Tuning a minibinder against a Streptomyces gamma-glutamylcyclotransferase family protein

The target is a Streptomyces protein of the gamma-glutamylcyclotransferase family, possibly just one domain of it. The site spans several strands and their neighboring loops, mixing nonpolar side chains with aspartates and serines.

Target sequence: MDRSSGYGVGPSAEPVGSARGDTTMSNLPVFVYGTLRPGQCNHDDYLAGRYRQAVPAIAPGHVMYAQDVPIVSDGDSSVTGDLIFLRSEVYDDTLRRLDRLEGTADSGGPGLYCRVIRAVLTVRSDGGGVDAWIYHATPATQQRFHGAPRVLSGDWLAHSPRGHGPCTNKR

Starting sequence of the 83-residue binder: MERELQIAALRYLIKKIERGDRKFNAREVGGRVVYPAAGFVVVADDSADPSDEELQRFAREVGADEVLTYSQAKAKVAELLAQ

The two are predicted to dock like this:
Amino acid sequence: MDRSSGYGVGPSAEPVGSARGDTTMSNLPVFVYGTLRPGQCNHDDYLAGRYRQAVPAIAPGHVMYAQDVPIVSDGDSSVTGDLIFLRSEVYDDTLRRLDRLEGTADSGGPGLYCRVIRAVLTVRSDGGGVDAWIYHATPATQQRFHGAPRVLSGDWLAHSPRGHGPCTNKR
Amino acid sequence: MERELQIAALRYLIKKIERGDRKFNAREVGGRVVYPAAGFVVVADDSADPSDEELQRFAREVGADEVLTYSQAKAKVAELLAQ
């Protein structure tokens, strides 16, 4: 199942999948904003070859804080990233791998981040946005890092232009 | 910000205002409902003054380049489409 248990513990998520895990639901794309973005250090290990399309995107209603990795939560700004449309053959497997990377509670991790559904905008959006999975900080995690500097642009690549290099398996 | 993403963001905010949908993206600033996204702050009330200091301060706090009323946001979309 999805995961229906695919949501984080704590803040409520808006799950897709109406009561079912393995049925013929539409697969949601994944919005990525940090090490998973094209050209970033986790992209190749977790996403290369696993999607049919990646497009530039914006997640409205989100704020980014600067730490050694980006901390993103609900908020009064926007976050820049890419929307990844996973191949159906590897959709469930890829989400499980991403859940482990992000350390969600459902994957056996510390649960500092959870996977939720939010509207995301692309160049094709005509006012509605696209529902997408996003990994973002739980309220407890946001509270813990509330005093960290904000990334006003919402664009981690502009803030930390590290490019593709060795990852330490951090998110 | 790419022109097409600016158009997408403005259309999104216009639709949220038209639907009265405040989830995730609305804030109150000086008693006015505002919607920040992607370099813009759109004020739902057309009678608001976009140059108001409280609105401009909020725009700086969220990293927005422009404050627009609802009608100005619609005009901005038309302007961007004409380029």

All structures and outcomes here are computed by a model that judges predicted interfaces; nothing is measured. Each step mutates the parent sequence, meaning the best binder so far, and is compared with it.

Step 1. What does E4I do? Glu4, in the binder's first helix, rests against target Val123.

Result: The design ranks far worse, and the model cannot place it reliably on the target. Isoleucine looks like a natural partner for valine, but its branch near the backbone may fit poorly here, or the lost charge may matter.

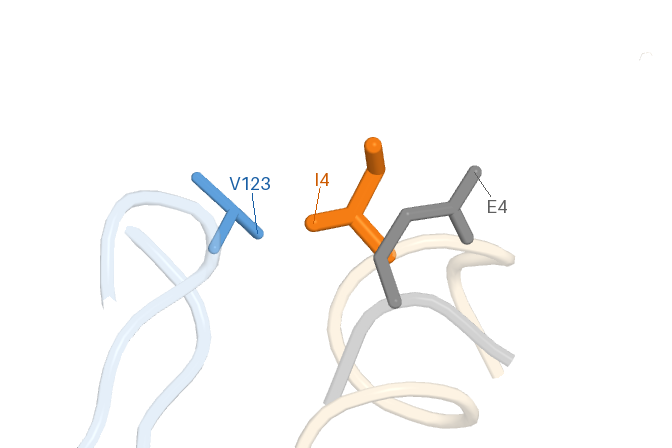
E4I beside target Val123, with the old side chain gray, the new one orange and target residues blue. Each close-up shows one of several predicted models, with close polar atoms joined by dashes; the text follows the consensus of the predictions, so the two can differ.

Step 2. How does P36A/F58H fare? Binder Pro36, in the second strand, and Phe58, in the second helix, both press on target Asp76.

Result: The pair ranks better and joins the parent sequence. Ala36 and His58 only graze Asp76. Easing nonpolar bulk away from a charged group may help, and alanine generally suits a strand better than proline, but neither mutation can be credited alone.

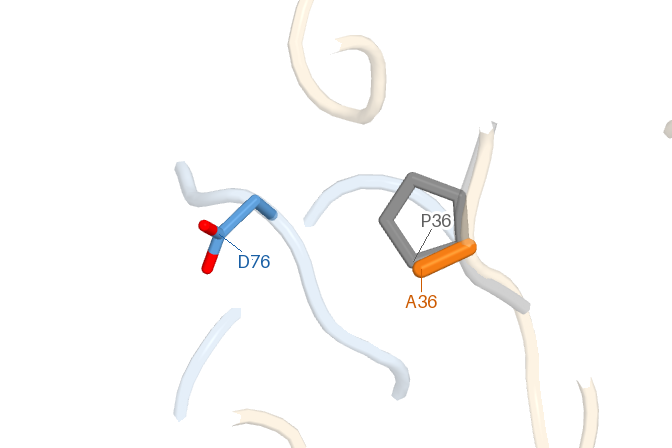
P36A near target Asp76.

Step 3. What comes of F24H/A37T? Binder Phe24, in a loop, lies against target Asp74 and Arg118, while Ala37, in the second strand, brushes target Pro60 and Ser78.

Result: This variant ranks far worse. His24 meets target Gly61 and Asp74 but no longer packs on Arg118. Thr37 presses on Pro60, and binder Ala8 gains contact with target Ser125. Either the altered ring or crowding at position 37 could be responsible.

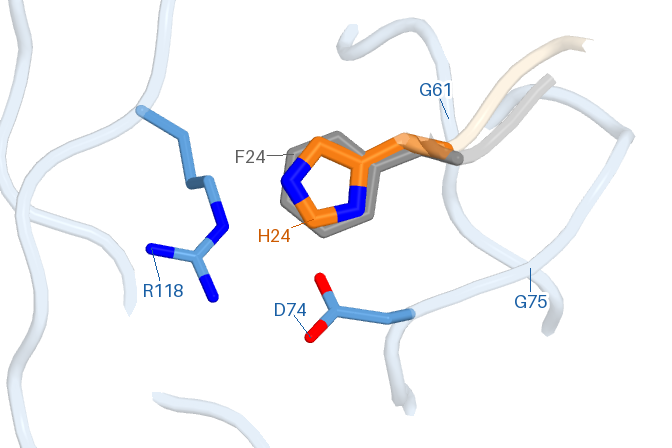
F24H with target Gly61, Asp74, Gly75 and Arg118.

Step 4. What is the effect of L5V? Leu5, in the binder's first helix, nestles among target Ile58, Thr122 and Val123.

Result: It ranks far worse, with no dependable bound arrangement. Valine is still nonpolar, but it is shorter and less suited to a helix, so this patch probably depends on leucine's reach and shape.

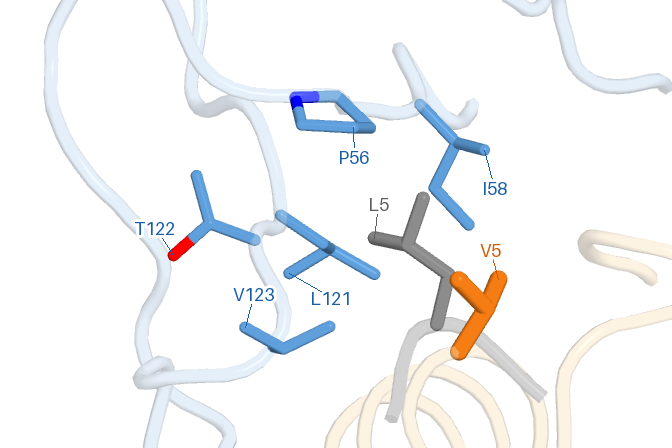
L5V among target Pro56, Ile58, Leu121, Thr122 and Val123.

Step 5. What happens with L5Q/A38F? Binder Leu5 covers that same patch, and Ala38, in a loop, touches target Ile58 and makes a backbone hydrogen bond with target Ser78.

Result: Together they rank far worse. Phe38 keeps both interactions, but Gln5 holds only Ile58, and binder Met1 slides from Ile58 to target Pro56. A polar amide plausibly covers the patch poorly, though the added ring may also contribute.

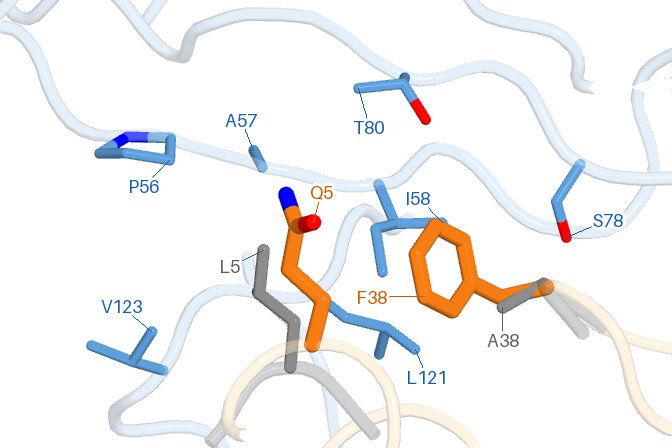
L5Q/A38F with target Pro56, Ala57, Ile58, Ser78, Thr80, Leu121 and Val123.

Step 6. How does G30A compare? Gly30 sits in a binder loop and has no consistent contact with the target.

Result: The mutation ranks better and is carried forward. Ala30 also stays clear of the target, so contacts do not explain the gain. Alanine may steady the loop by limiting its flexibility.

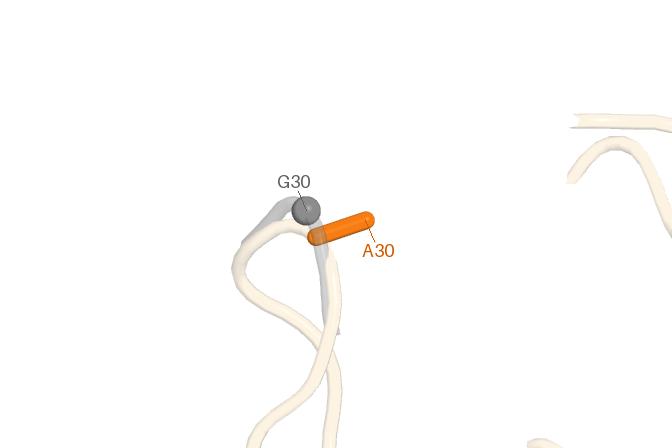
G30A, with no target residue close enough to be drawn.

Step 7. What does L5I/A37L do? In the current parent sequence, Leu5 touches target Pro56, Ile58, Thr122 and Val123, and Ala37 just reaches target Ser78 and Pro60.

Result: The combination ranks far worse. The binder shifts, with Ile5 leaving Thr122 and Val123 to lie on target Pro56, Ala57, Ile58 and Thr80. Leu37 presses on Pro60 and Ser78. Other contacts appear along the first helix, but binder Met1 loses Ile58, Arg27 loses its packing on target Asp76, and Val62 loses its backbone hydrogen bond with target Ser77. Different branching at position 5, added bulk at 37, or both may push the binder out of place.

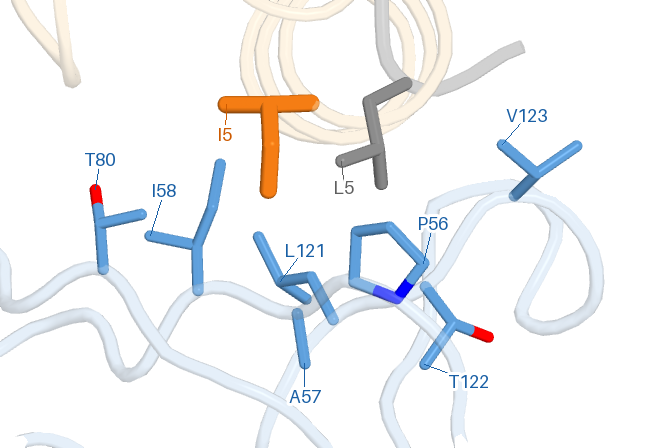
L5I among target Pro56, Ala57, Ile58, Thr80, Leu121, Thr122 and Val123.

Step 8. How does E2I/R32Y fare? Neither Glu2, in the binder's opening loop, nor Arg32, in its second strand, touches the target consistently.

Result: This pair ranks better, and both enter the parent sequence. Ile2 settles against target Pro56, while Tyr32 remains off the interface. Extending nonpolar contact onto the proline ring is a plausible reason, although Tyr32 could help through the binder's own fold.

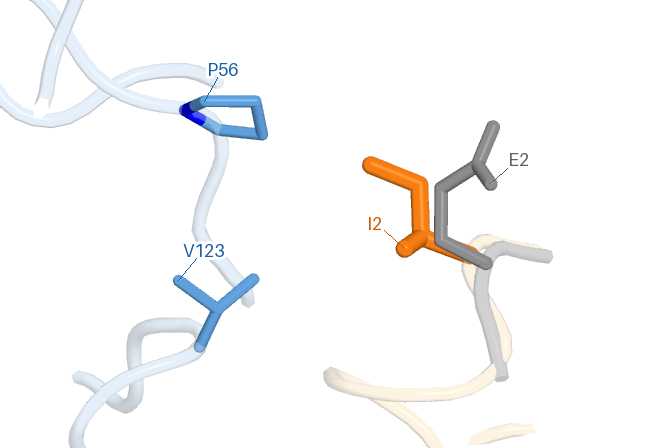
E2I near target Pro56 and Val123.

Step 9. What follows from A8T? Ala8, in the binder's first helix, lightly touches target Leu121, Thr122 and Ser125.

Result: The design ranks worse. Thr8 packs against Ser125 and hydrogen-bonds to its backbone, while binder Phe24 loses contact with target Asp74. The new bond may not repay the cost of a branched residue in a helix so close to the target.

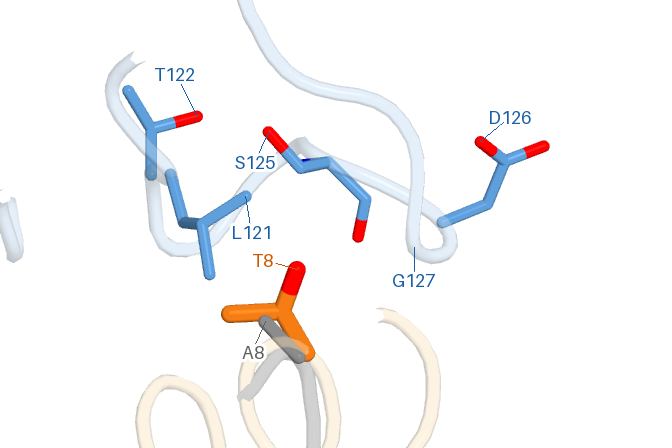
A8T with target Leu121, Thr122, Ser125, Asp126 and Gly127.

Step 10. What is the effect of E4W/A9L? In the binder's first helix, Glu4 leans on target Val123, and Ala9 skims target Ile58 and Leu121.

Result: The two rank far worse. Trp4 spreads over target Pro56, Thr122 and Val123, Leu9 meets Ile58, and the binder moves. Despite some new contacts elsewhere, binder Met1 loses Ile58, and both Ile2 and Leu5 lose Pro56. The larger side chains seem to displace the existing packing.

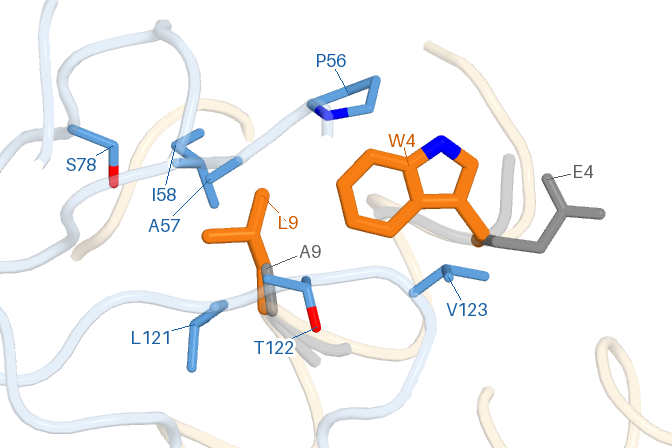
E4W/A9L with target Pro56, Ala57, Ile58, Ser78, Leu121, Thr122 and Val123.

Step 11. What happens with V62M/G63M? Val62, in the binder's second helix, makes a backbone hydrogen bond with target Ser77, and Gly63, in the following loop, barely reaches target Leu152.

Result: This version ranks far worse. Met62 lies on target Asp76 and Ser77 without that bond, Met63 meets Leu152, and binder Ala38 gains target Ile58. Farther away, binder Leu5 loses target Pro56, and Arg11 loses its salt bridge to target Asp126. The extra packing probably fails to offset these losses, and the end of the helix may also need glycine's flexibility.

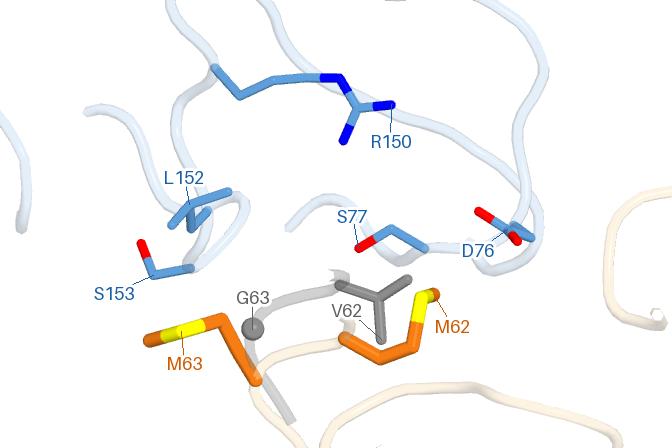
V62M/G63M with target Asp76, Ser77, Arg150, Leu152 and Ser153.

Step 12. How does R27M compare? Arg27, in the binder's first strand, lies against target Asp76 and forms a salt bridge with it.

Result: The ranking is essentially unchanged, and the parent sequence keeps arginine. Met27 preserves the packing without the charge, which suggests that the salt bridge adds little to predicted binding.

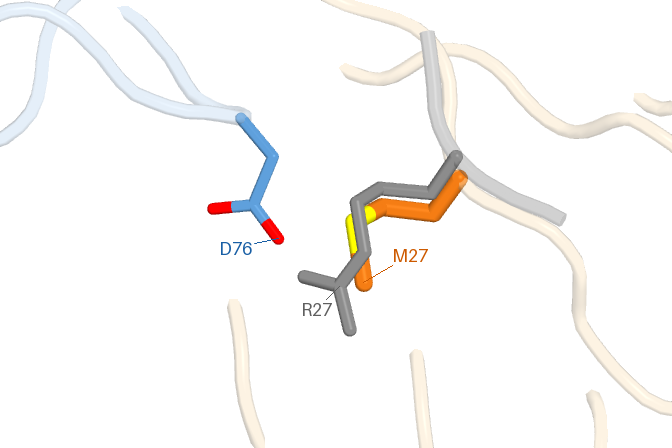
R27M beside target Asp76.

Step 13. What comes of A37Y/E61P? Binder Ala37 grazes target Ser78, and Glu61, in the second helix, has faint contact with target Arg150 and Leu152.

Result: The variant ranks far worse, and its position on the target is uncertain. Tyrosine may be too large for position 37, while proline could disrupt the helix just before binder Val62. Either might suffice.

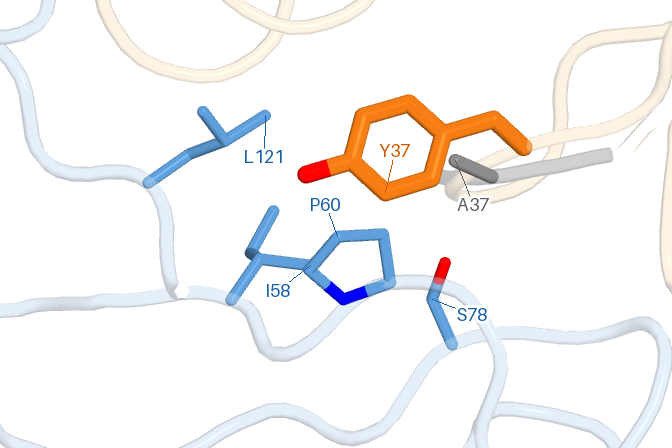
A37Y with target Ile58, Pro60, Ser78 and Leu121.

Step 14. What does R60M do? Arg60, in the binder's second helix, has only glancing contact with target Leu152.

Result: It ranks about the same and is not adopted. Met60 is just as peripheral, so charge at this position appears to matter little.

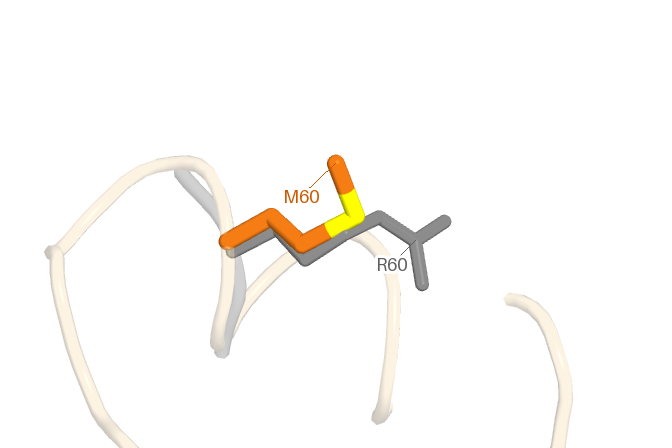
R60M, with no target residue near enough to be shown.

Step 15. How does F24G fare? The ring of binder Phe24 currently rests on target Gly61, Asp74 and Arg118.

Result: The design ranks roughly level with the parent sequence, which stays as it is. Gly24 merely brushes target Gly75, so the ring seems dispensable despite its contacts. This points toward A37T as the problem in step 3, although histidine could carry a penalty of its own.

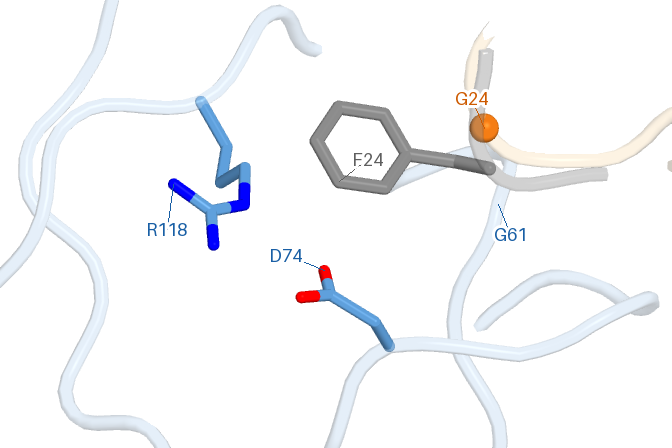
F24G with target Gly61, Asp74 and Arg118.

Step 16. What is the effect of L5A/H58Y? Binder Leu5 now sits against target Pro56, Ala57, Thr122 and Val123, and binder His58 grazes target Asp76.

Result: The pair ranks far worse and yields no trustworthy placement. Alanine likely leaves the patch uncovered, consistent with the other replacements of leucine, though tyrosine may also crowd Asp76.

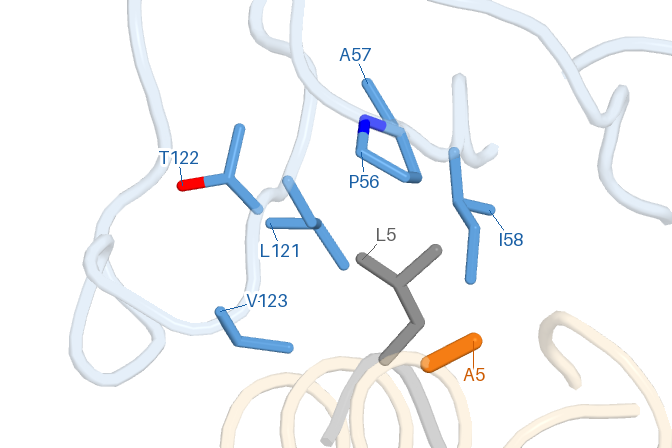
L5A among target Pro56, Ala57, Ile58, Leu121, Thr122 and Val123.

The best design overall is the one from step 8, carrying E2I/G30A/R32Y/P36A/F58H. It ranks far better than the starting binder, and the model is confident in its predicted interface.

Final sequence: MIRELQIAALRYLIKKIERGDRKFNAREVAGYVVYAAAGFVVVADDSADPSDEELQRHAREVGADEVLTYSQAKAKVAELLAQ

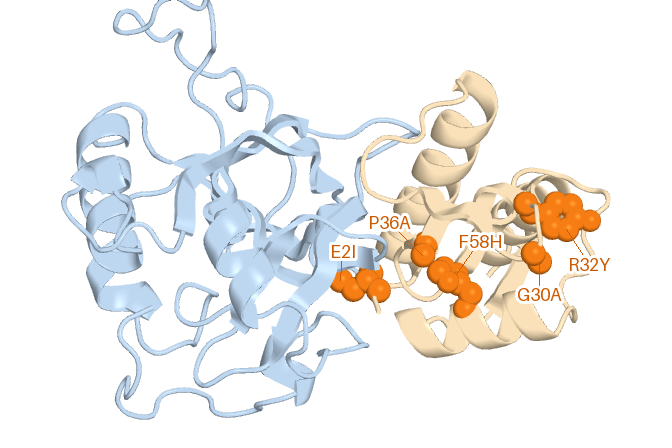
The final complex, with the target pale blue, the binder pale orange and side chains that differ from the start as orange spheres.

The predictions favor a binder whose first helix and opening loop fit closely over target Pro56, Ala57, Ile58, Thr122 and Val123. Binder position 5 prefers leucine, since every design replacing it ranks far worse, though only valine is tried alone. Nonpolar Met1 and Ile2 extend that cover, and the preferred neighbors are glutamate at 4 and alanine at 8 and 9.

The best design also retains binder Tyr12 against target Pro60 and Leu121, the salt bridge from Arg11 to target Asp126, and backbone hydrogen bonds from Ala38 and Val62 to target Ser78 and Ser77. None of these binder residues is mutated alone, so their individual worth is uncertain. Near target Asp76, the model favors light contact from binder Ala36 and His58, and away from the interface it prefers alanine to glycine at 30. The binder's ring at 24 and charges at 27 and 60 appear optional.

The predictions argue against branching near the backbone at binder positions 4, 5 and 8, and against paired methionines at 62 and 63. Position 37 looks safest as alanine, although larger residues there always come with a second mutation. On this target, added contacts tend to rank worse when they displace those already in place.